The nanobody covered a mostly helical patch on RecX, a regulatory protein from Arcanobacterium, where aromatic and aliphatic side chains lay among charged ones. All structures and binding outcomes here were computed, and none was measured.

Target sequence, possibly a single domain: MVDYAEEADFVRGKRRKKRLSPHEINERRQARNAARTEDEWYALARDVVYRQLAMSDRSEKQLRDALARRDVPEAISEATIKKFRDSGLIDDSKYALAFVRLRAVEKSTSRRKLREELRNRGISGQLAEQALAQVTDTDEYNSAVELVRKKMRASARLEPDVARRRIYGALARRGFSSETIRKAMECAHTDAESDYL

Starting nanobody: QVQLQESGGGLVQAGGSLRLSCAASGRNPGVYILGWFRQAPGKEREFVAAVEGIDRTTYNADSVKGRFTISRDNAKNTVSLQMNSLKPEDTAVYYCAAGLPPSRRAEDYQYWGQGTQVTVSS

The predicted pose of the binder on its target:
Amino acid sequence: MVDYAEEADFVRGKRRKKRLSPHEINERRQARNAARTEDEWYALARDVVYRQLAMSDRSEKQLRDALARRDVPEAISEATIKKFRDSGLIDDSKYALAFVRLRAVEKSTSRRKLREELRNRGISGQLAEQALAQVTDTDEYNSAVELVRKKMRASARLEPDVARRRIYGALARRGFSSETIRKAMECAHTDAESDYL
Amino acid sequence: QVQLQESGGGLVQAGGSLRLSCAASGRNPGVYILGWFRQAPGKEREFVAAVEGIDRTTYNADSVKGRFTISRDNAKNTVSLQMNSLKPEDTAVYYCAAGLPPSRRAEDYQYWGQGTQVTVSS
């Protein structure tokens, strides 16, 4: 994997951006890393974690990955993560709860999909299941029905069979089970055929 | 995206005390250095004190050392400034600020409160 790092080298007078090849970028990165003292590595690691957390909520895995992308030595990454964890600034339990809560407000995905997304963020097992408990079977079903209704409105000009297949596919990609999709489509179809106010 | 709201300002006699408070809200306020600046009429905004989020390291301007104590509570996302032995020259609008990285310079702070007036009568 080639990591293109754009390094602007502003030459006074003409203000041209100097473009380096991927190989040259990597060589400059390695030289910069080799010149760093232990104290400079700790300062970089701290800055990386601060900036990541200032931008958005992060799981511990996401922060470890960010440190690894900056070539921070593993021992320094571990010490840095521990310090932020001990201070409460890294908290995967809080992250998982907030992540699931936000997605529940969006009403656009299933617990199966949320579990996968949490796992990709390094959160699994009991920690993931405690966060997912915020979403009941009824909540999930209602979310599926609401999503079907939205998709039906967006597909109103399509042939009924085409619209049905597209709606089914959209919900399936969000991790809803076939049974849930069918029930949700039946519910939304019945509502559409009912008298309206 | 951090919002800051100060409280606790007012009128106090020289030698008295006041406690300022600043509530921080928004995206991860705990990661920022939180601090106080002050501005007297006709003067530039002046650094007073700041405190880091991760290890609670504090910084004080020489003019307030020994008299002002900054503290923070990350659970409540608040920073406080205990001001003792107040002097008329401490009269100013006091601003809460949040920034990265640690700094005594106002231009290095990204978020600011509306300010609270502190008046110290002689």

Residues are numbered sequentially along each chain, not by an antibody scheme. Replacements were all in the nanobody, and each candidate was compared with its parent, the best design up to then.

## Candidate 1: Pro101 to Leu

Pro101, in CDR3, had no steady contact with the target. The replacement was predicted to diminish binding, and it was dropped. No reliable pose emerged; proline's ring may have helped shape the loop.

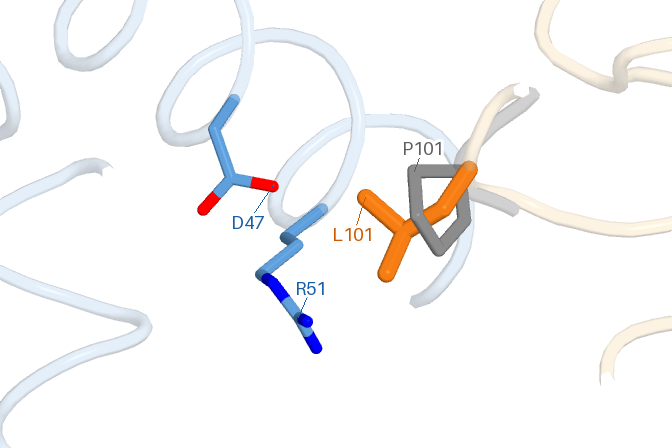
Pro101 to Leu near target Asp47 and Arg51, with the old side chain gray, the new one orange and target residues blue. These views use one predicted model apiece and draw its polar contacts as dashes; the text goes by what most predictions agree on, which may be fewer bonds.

## Candidate 2: Ile54 to Val and Asp55 to Tyr

In CDR2, Ile54 lay against target Tyr50, Lys83 and Phe84, while Asp55 formed a salt bridge with Lys83. Computed binding went up, and both replacements were kept. Val54 retained the old contacts, reached target Ser87 and Leu89, and hydrogen-bonded through its backbone to Tyr50. Tyr55 rested on target Arg46, Lys83 and Phe84. Broader packing may have outweighed the loss of two salt bridges, Asp55's and that of nanobody Glu52 with Arg46, though neither replacement could be credited alone.

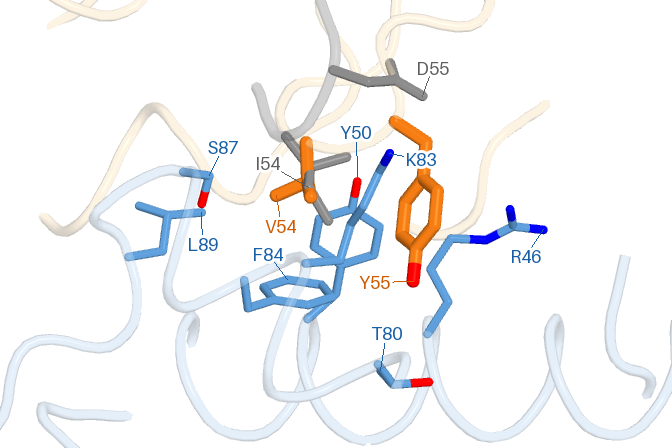
Ile54 to Val and Asp55 to Tyr, with target Arg46, Tyr50, Lys83 and Phe84.

## Candidate 3: Pro101 to Glu

In the new parent, Pro101 grazed target Tyr4, Asp47 and Arg51. This candidate was a poorer predicted binder and was set aside. Glu101 formed a salt bridge with Arg51, and nanobody Leu100 gained contact with target Ala54, but these apparently did not repay the loss of proline's rigidity.

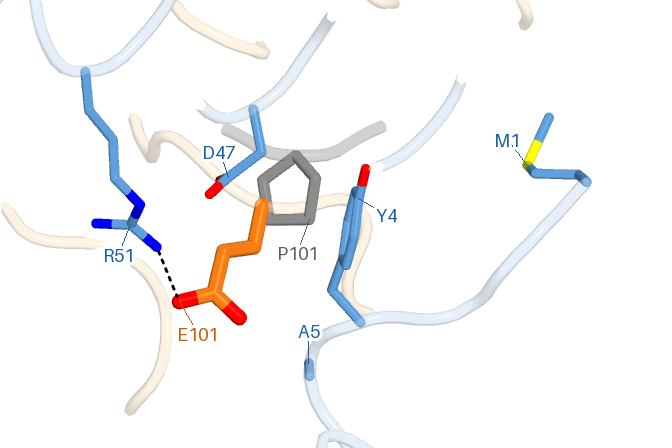
Pro101 to Glu, with target Tyr4, Asp47 and Arg51.

## Candidate 4: Ser103 to Gly

Ser103, in CDR3, made no lasting target contact. The candidate was predicted to bind better and became the parent. Gly103 had no steady contact either, but nanobody Glu52 regained its salt bridge with target Arg46, and nanobody Arg27 took over from Asn28 in hydrogen-bonding to the backbone of target Leu53. The benefit was presumably indirect, perhaps through loop conformation.

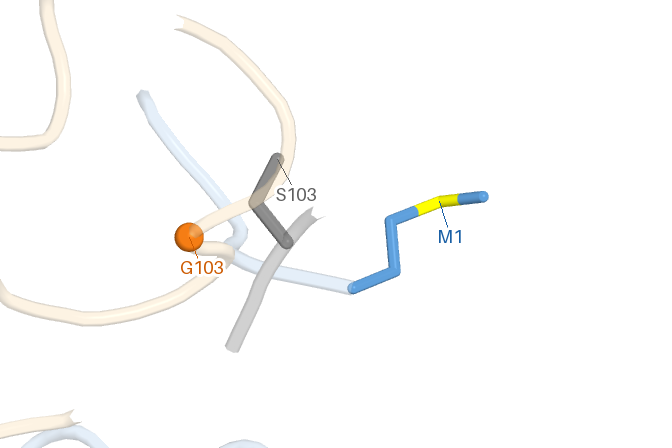
Ser103 to Gly, with target Met1.

## Candidate 5: Tyr55 to Ser

Tyr55 packed against target Arg46, Lys83 and Phe84. With serine, computed binding went down sharply, so tyrosine stayed. The complex could not be modelled with confidence. Serine was probably too small to cover the phenyl ring and the long aliphatic stems of the two basic residues.

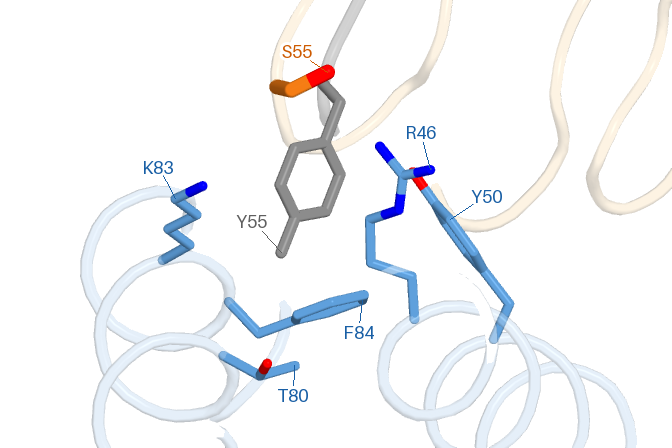
Tyr55 to Ser, with target Arg46, Lys83 and Phe84.

## Candidate 6: Tyr55 to Asp and Pro101 to Leu

Tyr55 had those same partners, while Pro101 now lay against target Asp47 and Tyr50 and hydrogen-bonded through its backbone to Arg51. The pair was predicted to bind far worse and was discarded. No dependable pose was found. Either replacement could have contributed, since losing each residue had already been unfavorable.

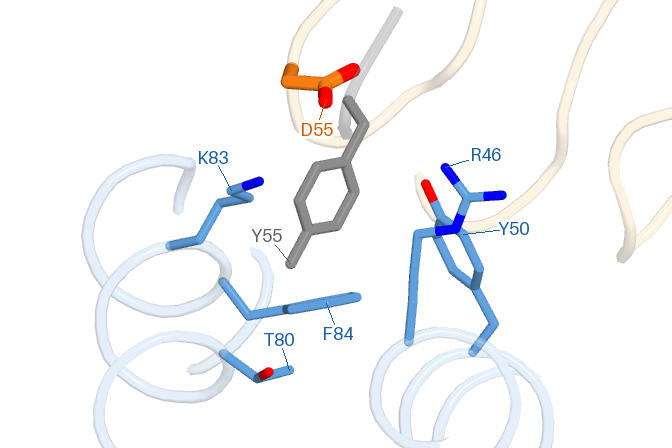
Tyr55 to Asp, with target Arg46, Lys83 and Phe84.

## Candidate 7: Gly30 to Met

Gly30, in CDR1, only brushed target Leu89. Methionine was predicted to boost binding and was carried forward. It settled against target Ser87 and Leu89, plausibly covering surface that glycine left open. CDR2 contacts shifted too: Glu52 and the Gly53 backbone gained hydrogen bonds to target Tyr50, while Glu52 left target Arg46 and Val54 left Leu89.

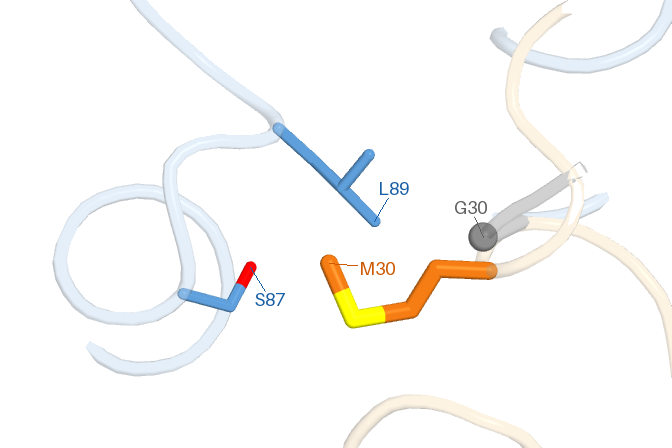
Gly30 to Met, with target Ser87 and Leu89.

## Candidate 8: Gly53 to Gln

Gly53 bonded to target Tyr50 through its backbone. Computed binding fell with glutamine, and the parent stood. Gln53 kept that bond and reached target Leu89, but nanobody Tyr55 lost contact with target Phe84. The added side chain may have nudged CDR2 out of its fit.

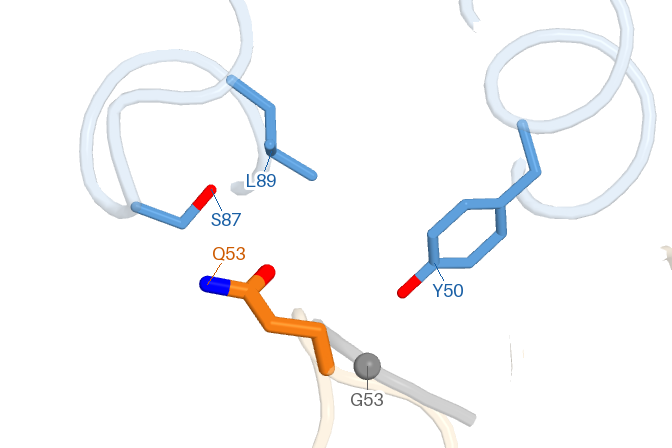
Gly53 to Gln, with target Tyr50, Ser87 and Leu89.

## Candidate 9: Glu52 to Lys

Glu52 leaned on target Tyr50 and hydrogen-bonded to it. The charge reversal gave a much poorer predicted binder, which was rejected. Its pose was uncertain, but lysine's amine could not accept a hydrogen bond and might have been repelled by nearby target Arg46.

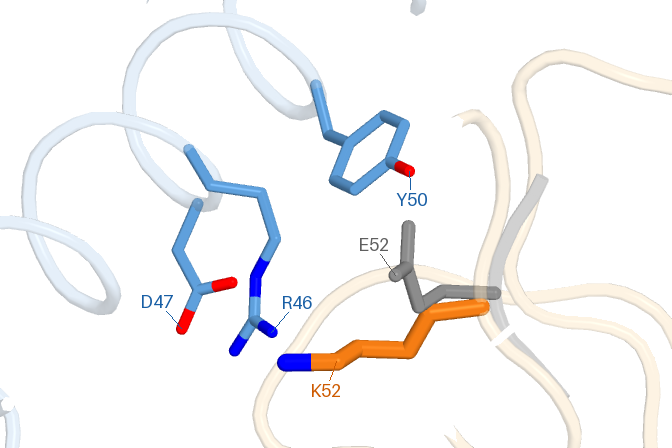
Glu52 to Lys laid onto the parent's pose, with target Arg46, Asp47 and Tyr50.

## Candidate 10: Met30 to Tyr

Met30 sat against target Ser87 and Leu89. The tyrosine version was predicted to bind worse, so methionine remained. Tyr30 touched the same two residues, and nanobody Leu100 added contact with target Arg51. The contacts did not explain the decline, though a flexible chain may have fitted better than a rigid ring.

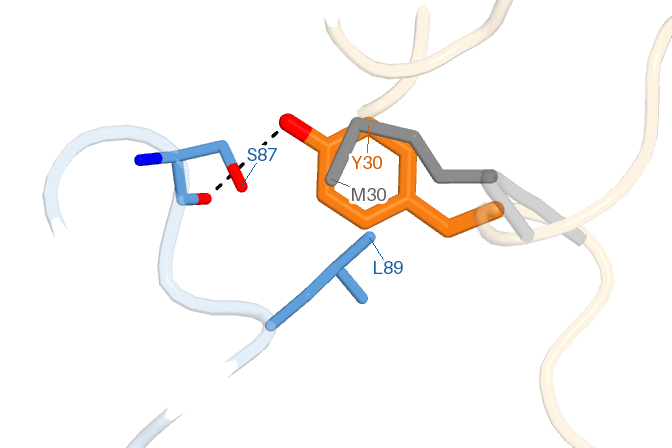
Met30 to Tyr, with target Ser87 and Leu89.

## Candidate 11: Val54 to Ile and Pro102 to Gly

Val54 contacted target Tyr50, Lys83, Phe84 and Ser87; Pro102, in CDR3, skimmed target Arg51. Together the replacements were predicted to diminish binding greatly, and neither was kept. Ile54 traded Ser87 for target Leu89, and Gly102 had no steady partner. Despite gains elsewhere, nanobody Glu52 and Gly53 lost their hydrogen bonds to Tyr50. Extra bulk in CDR2 or a looser CDR3 could have been responsible.

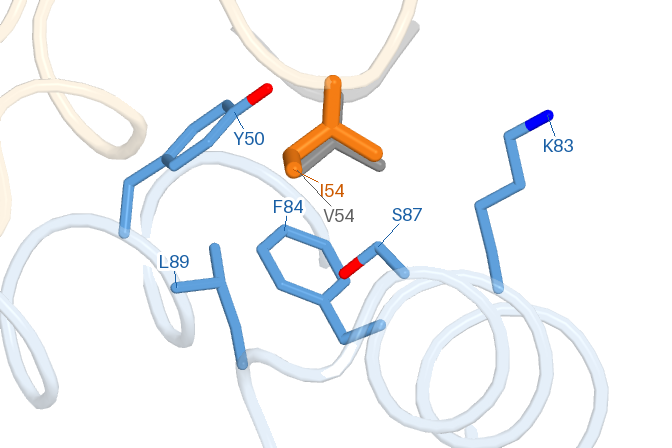
Val54 to Ile, with target Tyr50, Lys83, Phe84, Ser87 and Leu89.

## Candidate 12: Pro101 to Lys

Pro101 rested on target Asp47 and Tyr50, its backbone bonded to Arg51. Computed binding dropped steeply, and proline was retained. Lys101 held no steady contact, even with acidic Asp47. CDR1 contacts rearranged, and nanobody Glu52 came away from Tyr50. With leucine and glutamate also unfavorable, proline's shape seemed to matter more than charge.

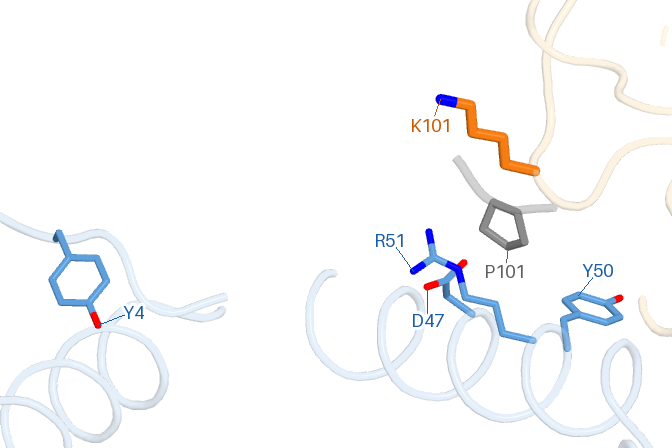
Pro101 to Lys, with target Asp47, Tyr50 and Arg51.

## Candidate 13: Tyr55 to Leu

Tyr55 spanned target Arg46, Lys83 and Phe84. Leucine made a poorer predicted binder and was not adopted. It reached Arg46 and Lys83 but missed Phe84. Nanobody Glu52 returned to Arg46, and both it and Gly53 lost their hydrogen bonds to target Tyr50. The decline was milder than with serine, suggesting that nonpolar bulk partly substituted for the ring.

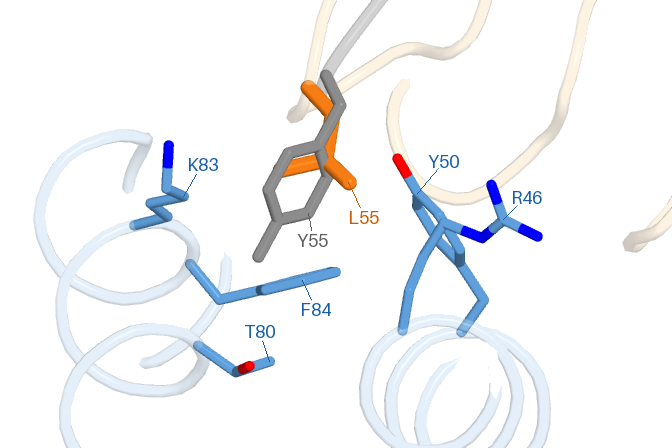
Tyr55 to Leu, with target Arg46, Lys83 and Phe84.

## Candidate 14: Arg27 to Met and Val54 to Met

Arg27, in CDR1, formed a salt bridge with target Asp57 and hydrogen bonds to the backbone of target Leu53 and Ala54. Val54 lay against target Tyr50, Lys83, Phe84 and Ser87. The candidate was predicted to bind much worse and was dropped. It yielded no trustworthy pose. Methionine could not reproduce arginine's polar bonds and may have crowded position 54, but the effects could not be separated.

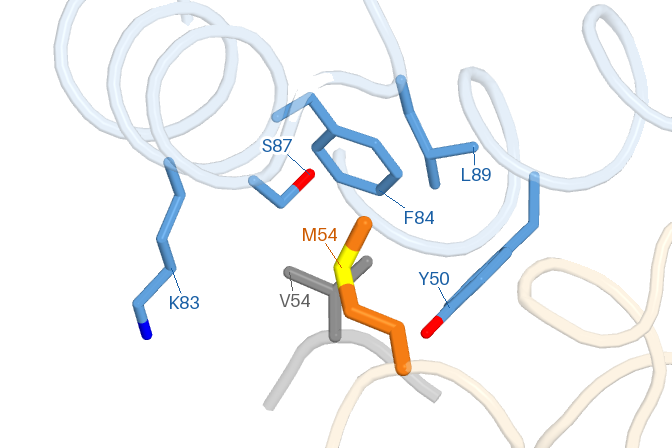
Val54 to Met, with target Tyr50, Lys83, Phe84 and Ser87.

## Candidate 15: Val54 to Ile and Pro101 to Leu

Val54 occupied that same site, and Pro101 met target Asp47, Tyr50 and Arg51. Computed binding went far down, leaving the parent in place. No convincing pose was obtained. Leu101 had been unfavorable by itself earlier, so Ile54's share was unclear.

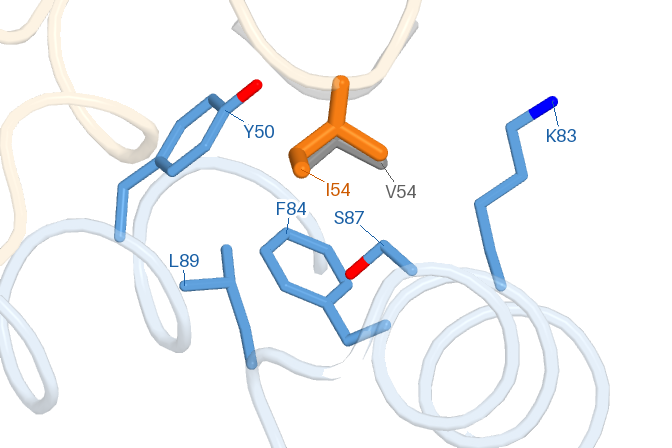
Val54 to Ile, with target Tyr50, Lys83, Phe84 and Ser87.

## The resulting design

Candidate 7 was the best overall, carrying Gly30 to Met, Ile54 to Val, Asp55 to Tyr and Ser103 to Gly. It was predicted to bind far better than the starting nanobody, with a moderately confident interface.

Final sequence: QVQLQESGGGLVQAGGSLRLSCAASGRNPMVYILGWFRQAPGKEREFVAAVEGVYRTTYNADSVKGRFTISRDNAKNTVSLQMNSLKPEDTAVYYCAAGLPPGRRAEDYQYWGQGTQVTVSS

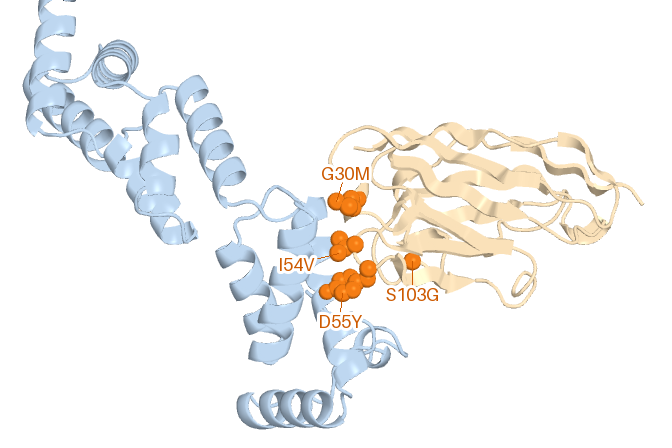
The whole final complex, with the target pale blue, the nanobody pale orange and side chains that differ from the start as orange spheres.

## What the predictions favored

Target Tyr50 was the hub, met by nanobody Glu52, Gly53, Val54 and Pro101. Around it, the predictions favored an acidic side chain at nanobody position 52, glycine at 53 and a rigid proline at 101. They also favored an aromatic ring at 55 across target Arg46, Lys83 and Phe84, flexible methionine at 30 against target Ser87 and Leu89, and glycine at 103. Compact Val54 and Arg27, which paired with target Asp57, belonged to the best design, though neither was varied alone.

The changes to avoid, by these predictions, were replacing Pro101, shrinking Tyr55, putting a positive charge at 52, and introducing glutamine at 53 or tyrosine at 30. An added salt bridge or packing contact did not by itself improve predicted binding.